Substitutions in a nanobody against a bacterial response regulator

The surface that the nanobody covered on its target, a bacterial response regulator, was formed mainly by two helices, with neighbouring loops and the end of a strand. It mixed hydrophobic side chains with acidic and basic ones. Every structure and binding outcome here was predicted, and nothing was measured.

Target sequence: MPGAFRILLIEDEPVIRELVRSMLSDDQVTVETAATGTEGLKLARTQSWDLILLDVVLPQLDGISICRLLKADASTKAIPLHMLTAKARKADVDVALKAGADGYIHKPFRGSELMELVQRLRAAPRP

Starting nanobody: DVQLVESGGGLVQPGGSLRLSCAASESDLRFYSMAWYRQGPGEQRELVAVIFVNGETDYADSVKGRFTISRDNAKNMVYLLMSNLRPEDTAVYYCNRIFGEPWGQGTQVTVSS

Structure prediction before any mutation:
């Protein structure tokens, strides 16, 4: 579908995966999910995405490492990537931002917060 | 959940060295970016060093050149080698995953003349 906005959510908690899917999915936005870091990294590299939502704490490969890998790779570094965190410890947020994250979002999410991010990214030109 | 046990702290003179150890009983640490933090008297816990899954490291400016973080994946251990210790390095030291919970008890390092 031309114009579909594709979101990859990398999140190990099934309740959060379903919540984000219900908040964001519609005729023009799809949310695909990965439950582990290794699955998420594979999907991020093998398909095209308009936004990656990435939990920091994941089984098999943590979100900081995924962020560093994706931002070091020319084929994926341009994908907007926002970290999801239950706590905003400043030193840890600084590590995530130095890894190249484009932002972070606190859990629990307000639906308006996620929708505003998606709307902003859809309005912006892509290369 | 990861249960982490820090050890290796003690009383040392300025200029001395210590090696701290971090062990996990329930998780394979090689899959996580691991960090050492410290909390001095009346202070907030601060990040000291991080080691990423690929082995790259980063350090707080106050310890760069004096501290070395490392890991031994075969033993499921993370270490902090502290050299040229100063009185301002006195703190309880904790290891954890970035954004990780819960915290262990930590290990006390005291540097005094």
């Amino acid at each position: 579908m031309p114009g579909a906005f594709r979101i990859l959510l990398i999140e190990d908690e099934p309740v959060i995966r379903e919540l984000v899917r219900s908040m964001l999915s519609d005729d023009q936005v799809t949310v695909e999910t990965a439950a582990t870091g290794t699955e998420g990294l594979k999907l991020a590299r093998t398909q095209s995405w308009d936004l990656i939502l990435l939990d920091v704490v994941l089984p098999q490969l943590d979100g900081i490492s995924i962020c560093r890998l994706l931002k070091a790779d020319a084929s994926t570094k341009a994908i907007p990537l926002h970290m999801l965190t239950a706590k905003a410890r400043k030193a840890d947020v600084d590590v995530a931002l130095k890894a190249g994250a484009d932002g972070y979002i606190h859990k629990p999410f307000r639906g308006s917060e996620l929708m505003e991010l998606v709307q902003r990214l859809r309005a912006a030109p892509r290369p | 959940d990861v249960q982490l046990v820090e050890s290796g702290g003690g009383l040392v003179q300025p200029g001395g060295s210590l090696r701290l150890s971090c062990a996990a009983s329930e998780s394979d640490l090689r899959f996580y970016s691991m960090a050492w933090y410290r909390q001095g008297p009346g202070e907030q816990r601060e990040l000291v060093a991080v080691i990423f899954v690929n082995g790259e490291t980063d350090y707080a400016d106050s310890v760069k050149g004096r501290f070395t973080i490392s890991r031994d994946n075969a033993k499921n251990m993370v270490y902090l080698l502290m050299s040229n210790l100063r009185p301002e390095d006195t703190a309880v030291y904790y290891c954890n995953r970035i954004f990780g919970e819960p915290w262990g008890q930590g290990t006390q390092v005291t540097v005094s003349s």

Residues are numbered sequentially along each chain, not by an antibody scheme. Each round altered the template, meaning the best nanobody so far. The first template could not be placed on the target with confidence.

Round 1. Consider p.Gly100Ser, in CDR3, where the glycine had no dependable contacts. Relative to the template, predicted affinity for the target was lowered. The variant also lacked a reliable pose, so contacts could not explain the result, and the template was kept.

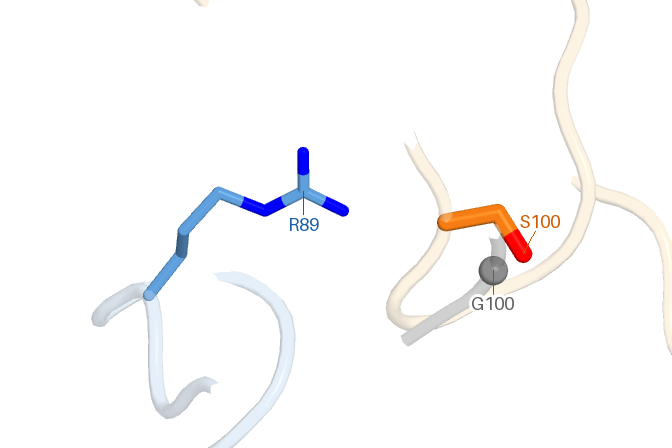
Close-up of p.Gly100Ser with target Arg89, showing the old side chain in gray, the new one in orange and the target's residues in blue. Dashes in these pictures mark polar contacts in a single prediction; the text goes by what most predictions agree on, which may be fewer bonds.

Round 2. The substitution p.Tyr32Asn replaced a CDR1 aromatic residue that had no established partner. Computed binding strength seemed about level with the template's. Asn32 grazed target Asp62, apparently too lightly to matter, and was not carried forward.

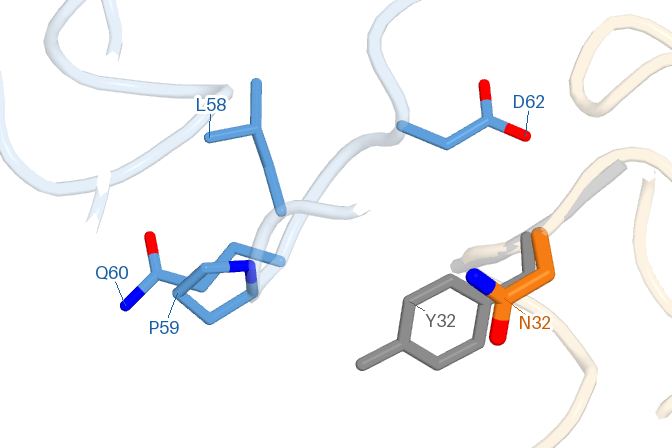
The p.Tyr32Asn site with target Leu58, Pro59, Gln60 and Asp62.

Round 3. With p.Gly100Leu, a bulky hydrophobic side chain took the place of the CDR3 glycine, whose contacts remained unknown. Against the template, the prediction came out worse. No trustworthy pose emerged to show why, and the leucine was dropped.

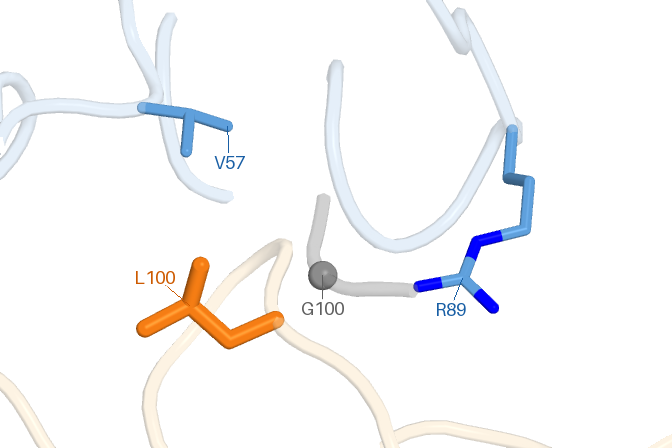
The p.Gly100Leu site with target Val57 and Arg89.

Round 4. The same unplaced glycine received a negative charge in p.Gly100Glu. Under this substitution, expected affinity moved downward, again without a reliable pose, and the template stayed. Small polar, hydrophobic and acidic replacements had all fared worse, suggesting that the loop needed glycine's backbone freedom or its lack of bulk.

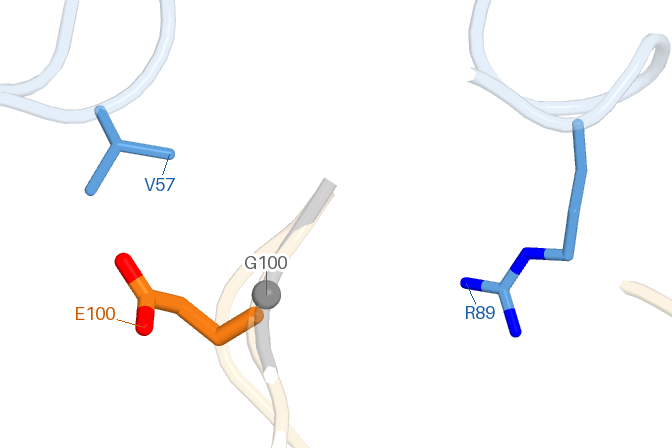
The p.Gly100Glu site with target Val57 and Arg89.

Round 5. Consider p.Ser33Asp in CDR1 together with p.Phe99Leu in CDR3, where neither original residue had assignable contacts. Predicted affinity was lowered relative to the template. The variant's placement was uncertain too, and the effects of the added charge and the lost ring could not be separated. Both were discarded.

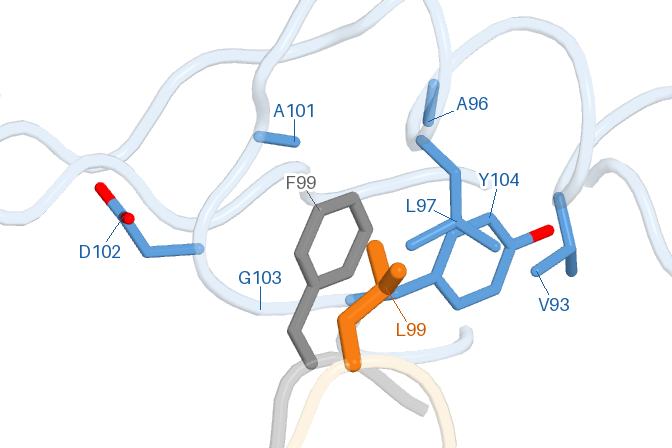
Close-up of p.Phe99Leu, with the old nanobody laid onto the new pose, among target residues including Val93, Ala96, Leu97 and Tyr104.

Round 6. Two hydrophobic residues without known partners were trimmed by p.Phe31Gly in CDR1 and p.Val53Ala in CDR2. Modelled binding strength seemed higher than for the template. Gly31 formed a main-chain hydrogen bond with the backbone of target Asp62, while Ala53 brushed target Leu61 and Ser65. Less bulk may have let the loops settle closer, although this round could not divide the credit. The pair entered the template.

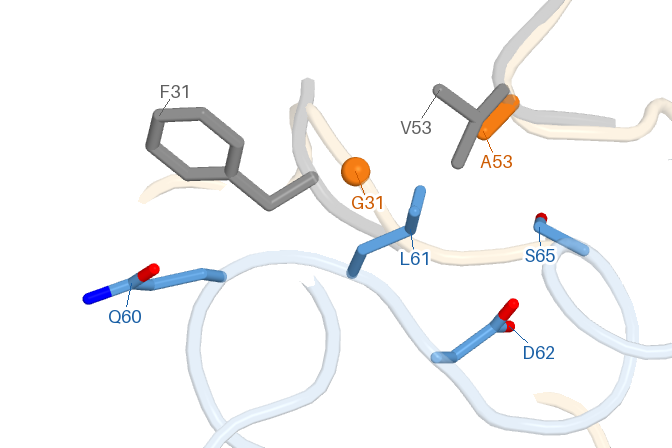
The p.Phe31Gly and p.Val53Ala sites with target Gln60, Leu61, Asp62 and Ser65.

Round 7. The substitution p.Glu101Asp shortened a CDR3 acid that had only skimmed target Arg89. Variant and template were predicted to be roughly equivalent. Asp101 lay against target Lys87 and formed a salt bridge with it. Exposed charge pairs compete with water, which may be why this one brought no clear gain. Glu101 was retained.

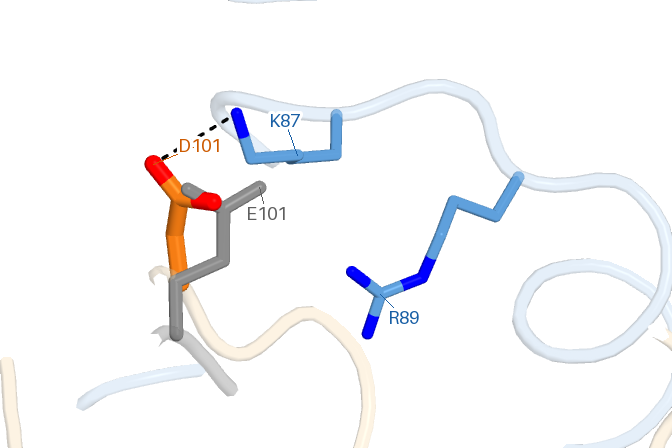
The p.Glu101Asp site with target Lys87 and Arg89.

Round 8. Two rings were exchanged in p.Tyr32Gly and p.Phe99Arg. Tyr32 in CDR1 had rested against target Asp62. Phe99 in CDR3 had nestled among target Val56, Thr85, Ala88, Asp92 and Val93, and had a backbone hydrogen bond to Asp92. Under the pair, predicted affinity moved sharply downward. The pose became unreliable, plausibly because a charge entered a largely hydrophobic pocket while CDR1 lost packing. Either could have dominated, and neither was kept.

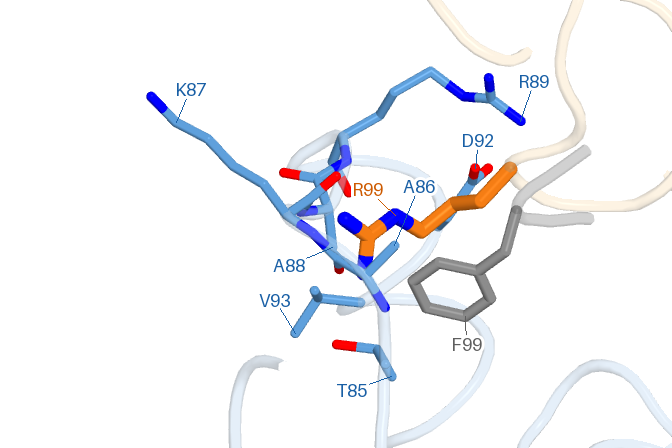
Close-up of p.Phe99Arg, with the variant laid onto the earlier design's pose, among target residues including Thr85, Ala88, Asp92 and Val93.

Round 9. Consider p.Asn54Phe, at a CDR2 position that had made no consistent contact with the target. Relative to the template, computed affinity was raised. The ring lay across target Leu61, Ser65 and Leu69, probably shielding the two leucines from water in a way the small, polar asparagine could not. Phe54 joined the template.

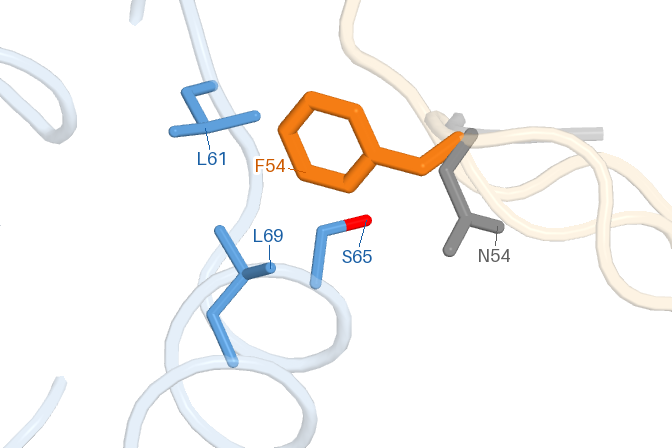
The p.Asn54Phe site with target Leu61, Ser65 and Leu69.

Round 10. The substitution p.Gly31Phe restored the original CDR1 residue where glycine had been hydrogen-bonded, backbone to backbone, with target Asp62. Predicted binding strength seemed lower than for the template. Phe31 preserved that bond and added contact with target Gln60, but nanobody Glu56 lost its packing against target Arg68. The ring may have shifted the nanobody's seating for little return. Gly31 stayed, now supported by a single-substitution comparison.

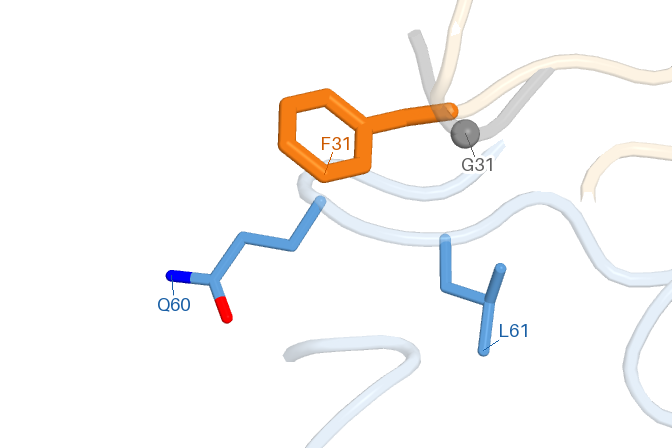
The p.Gly31Phe site with target Gln60 and Leu61.

Round 11. Opposite charges entered CDR3 through p.Ile98Lys and p.Phe99Asp. Ile98 had touched target Ile64, Asp92 and Val95. Phe99 had contacted target Val56, Thr85, Lys87, Asp92 and Val93, with its backbone bond to Asp92. The prediction was far worse than the template's. No credible pose remained, perhaps because burying charges among hydrophobic groups was too costly, even with charged target residues nearby. The pair was dropped, its separate effects unknown.

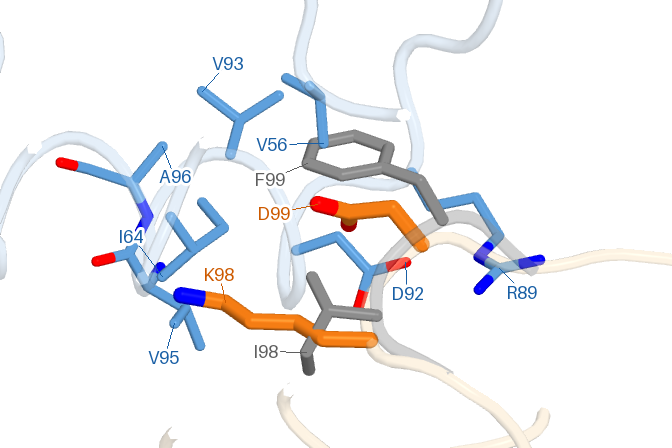
Close-up of p.Ile98Lys and p.Phe99Asp, with the variant laid onto the earlier design's pose, among target residues including Val56, Ile64, Asp92 and Val95.

Round 12. CDR1 was enlarged by p.Gly31Leu and p.Ser33Thr. Gly31 had held its backbone bond to target Asp62, and Ser33 had hydrogen-bonded to target Asp62 and Ser65, also engaging Asp62 through its main chain. Under these substitutions, modelled affinity moved downward. Thr33 kept the serine's bonds and reached target Ile64, whereas Leu31 met target Gln60 but lost the backbone bond. Bulk at position 31 was a plausible cause, as in round 10, though the threonine could have contributed. Neither was adopted.

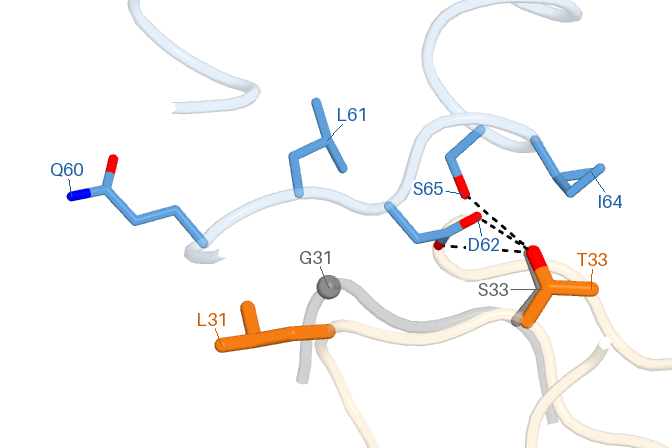
The p.Gly31Leu and p.Ser33Thr sites with target Gln60, Leu61, Asp62, Ile64 and Ser65.

Round 13. Consider p.Tyr32Arg, at the CDR1 tyrosine that had leaned on target Asp62 and hydrogen-bonded to the backbone of target Leu58. Expected affinity was lowered relative to the template. Arg32 kept the hydrogen bond but lost the packing, and formed no salt bridge with Asp62. The ring's contact therefore seemed useful in this pose, whereas the neutral asparagine swap had been made before any pose was settled. Tyr32 remained.

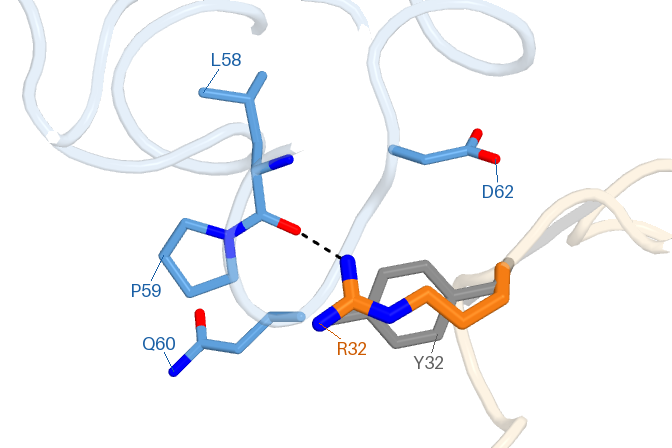
The p.Tyr32Arg site with target Leu58, Pro59, Gln60 and Asp62.

Round 14. The substitution p.Phe99Val put a smaller hydrophobic residue in place of the CDR3 ring that had spanned target Val56, Thr85, Lys87, Asp92 and Val93. Computed binding strength seemed lower than for the template. Val99 kept the backbone bond to Asp92 but reached only Val56 and Asp92, and nanobody Glu101 lost a salt bridge with target Lys87. Valine was probably too small to fill the pocket, so Phe99 stayed.

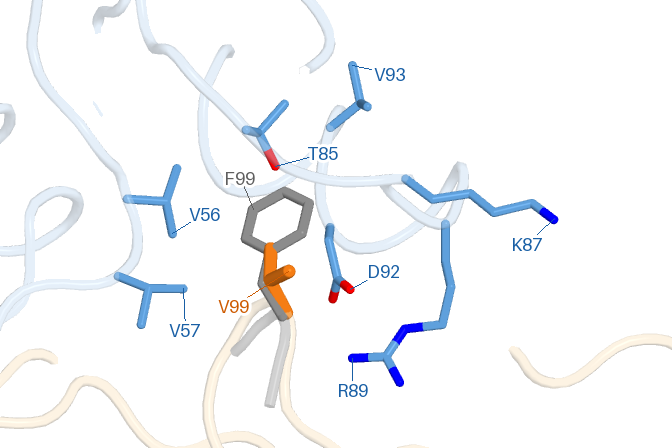
The p.Phe99Val site among target residues including Val56, Thr85, Lys87, Asp92 and Val93.

Round 15. A hydroxyl was removed from CDR1 by p.Ser33Ala and another added to CDR2 by p.Phe52Tyr. Ser33 had hydrogen-bonded to target Asp62 and Ser65, and Phe52 had lain against target Ile64, Arg68 and Val95. Compared with the template, the prediction was better. Ala33 gave up the side-chain bonds, kept its backbone bond to Asp62 and touched Ile64. Tyr52 still contacted Ile64 and Arg68, exchanging Val95 for target Ser65 and Ala99. Elsewhere, nanobody Asp58 switched its salt bridge from target Lys98 to Arg68, and framework Tyr37 reached target Ala91. Contacts of nanobody Glu56 with Arg68, and of Phe99 with target Val93, lapsed. A snugger fit around Ile64 may have outweighed the losses, but neither substitution could be credited alone. Both entered the template.

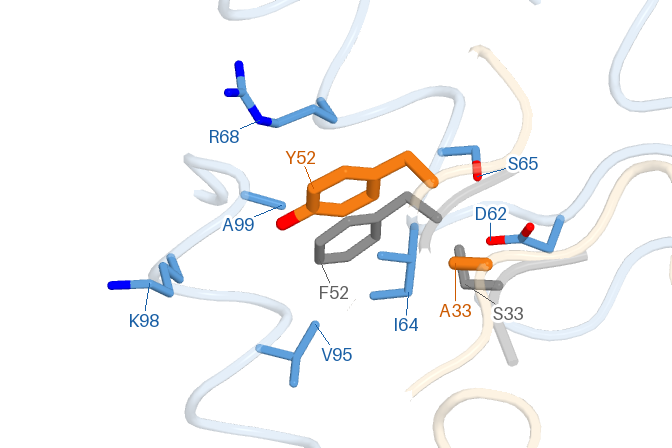
The p.Ser33Ala and p.Phe52Tyr sites among target residues including Asp62, Ile64, Ser65, Arg68 and Ala99.

Round 16. The substitution p.Ile98Val took one carbon from the CDR3 residue that had touched target Ile64, Asp92 and Val95. Under this change, predicted affinity moved upward. Val98 kept all three partners, while nanobody Leu47, Glu56 and Phe99 gained contact with target Lys98, Arg68 and Ile64, respectively. The shorter side chain may have allowed the surfaces to close together, and it was carried forward.

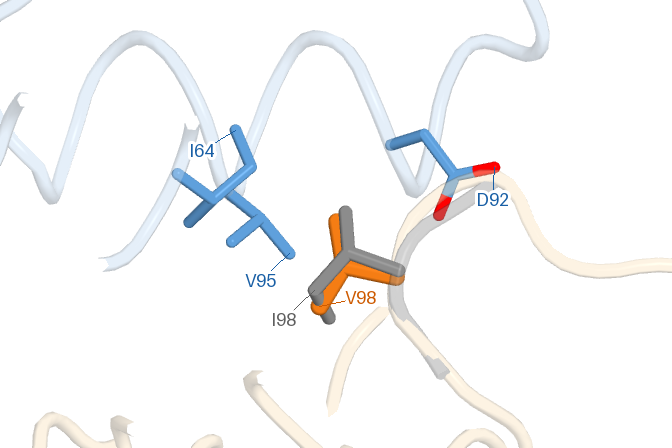
The p.Ile98Val site with target Ile64, Asp92 and Val95.

Round 17. Consider p.Tyr52Asn, at the CDR2 ring that had covered target Ile64, Ser65, Arg68 and Ala99. Relative to the template, modelled affinity was greatly lowered. The variant could no longer be placed reliably. A short polar side chain presumably could not replace the broad surface offered by tyrosine or, earlier, phenylalanine. Tyr52 was retained.

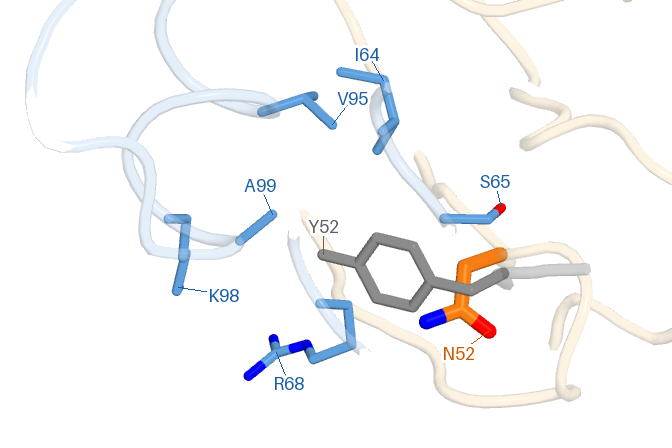
The p.Tyr52Asn site among target residues including Ile64, Ser65, Arg68 and Ala99.

The best design overall was the template from round 16, carrying p.Phe31Gly, p.Ser33Ala, p.Phe52Tyr, p.Val53Ala, p.Asn54Phe and p.Ile98Val. It was predicted to bind far better than the starting nanobody, with a confidently modelled interface.

Final nanobody: DVQLVESGGGLVQPGGSLRLSCAASESDLRGYAMAWYRQGPGEQRELVAVIYAFGETDYADSVKGRFTISRDNAKNMVYLLMSNLRPEDTAVYYCNRVFGEPWGQGTQVTVSS

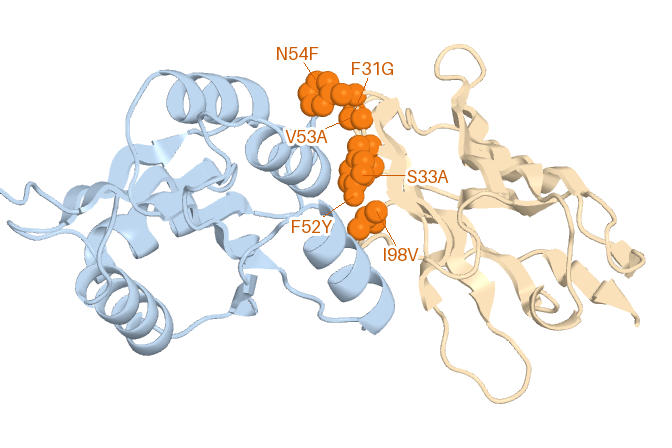
The whole final complex, with the target in pale blue, the nanobody in pale orange and the side chains that differ from the start as orange spheres.

For this target, the predictions favored three aromatic anchors on the nanobody: Tyr52 over target Ile64 and Arg68, Phe54 over target Leu61 and Leu69, and Phe99 in the pocket lined by target Val56, Ile64 and Thr85. A further ring, Tyr32, covered target Asp62.

Between the anchors, the predictions favored small residues. Nanobody Gly31 and Ala33 made backbone bonds to target Asp62, and Ala53 made one to target Ser65, although both alanines were tested only in pairs. Val98 fitted against target Ile64 and Val95, and Gly100 bonded through its backbone to target Arg89. Nanobody acids complemented the basic edges, with Glu56 and Asp58 pairing with target Arg68 and Glu101 with target Arg89. Framework Tyr37 and Leu47 supported the helix bearing target Asp92 and Val95.

The predictions argued against bulk at nanobody position 31, replacing Gly100, and giving up the rings at 32, 52 or 99. Charges at 98 and 99 also looked unfavorable, though they were tried only in combinations. Close hydrophobic fit, with room for backbone hydrogen bonds, seemed to matter more than simply adding contacts.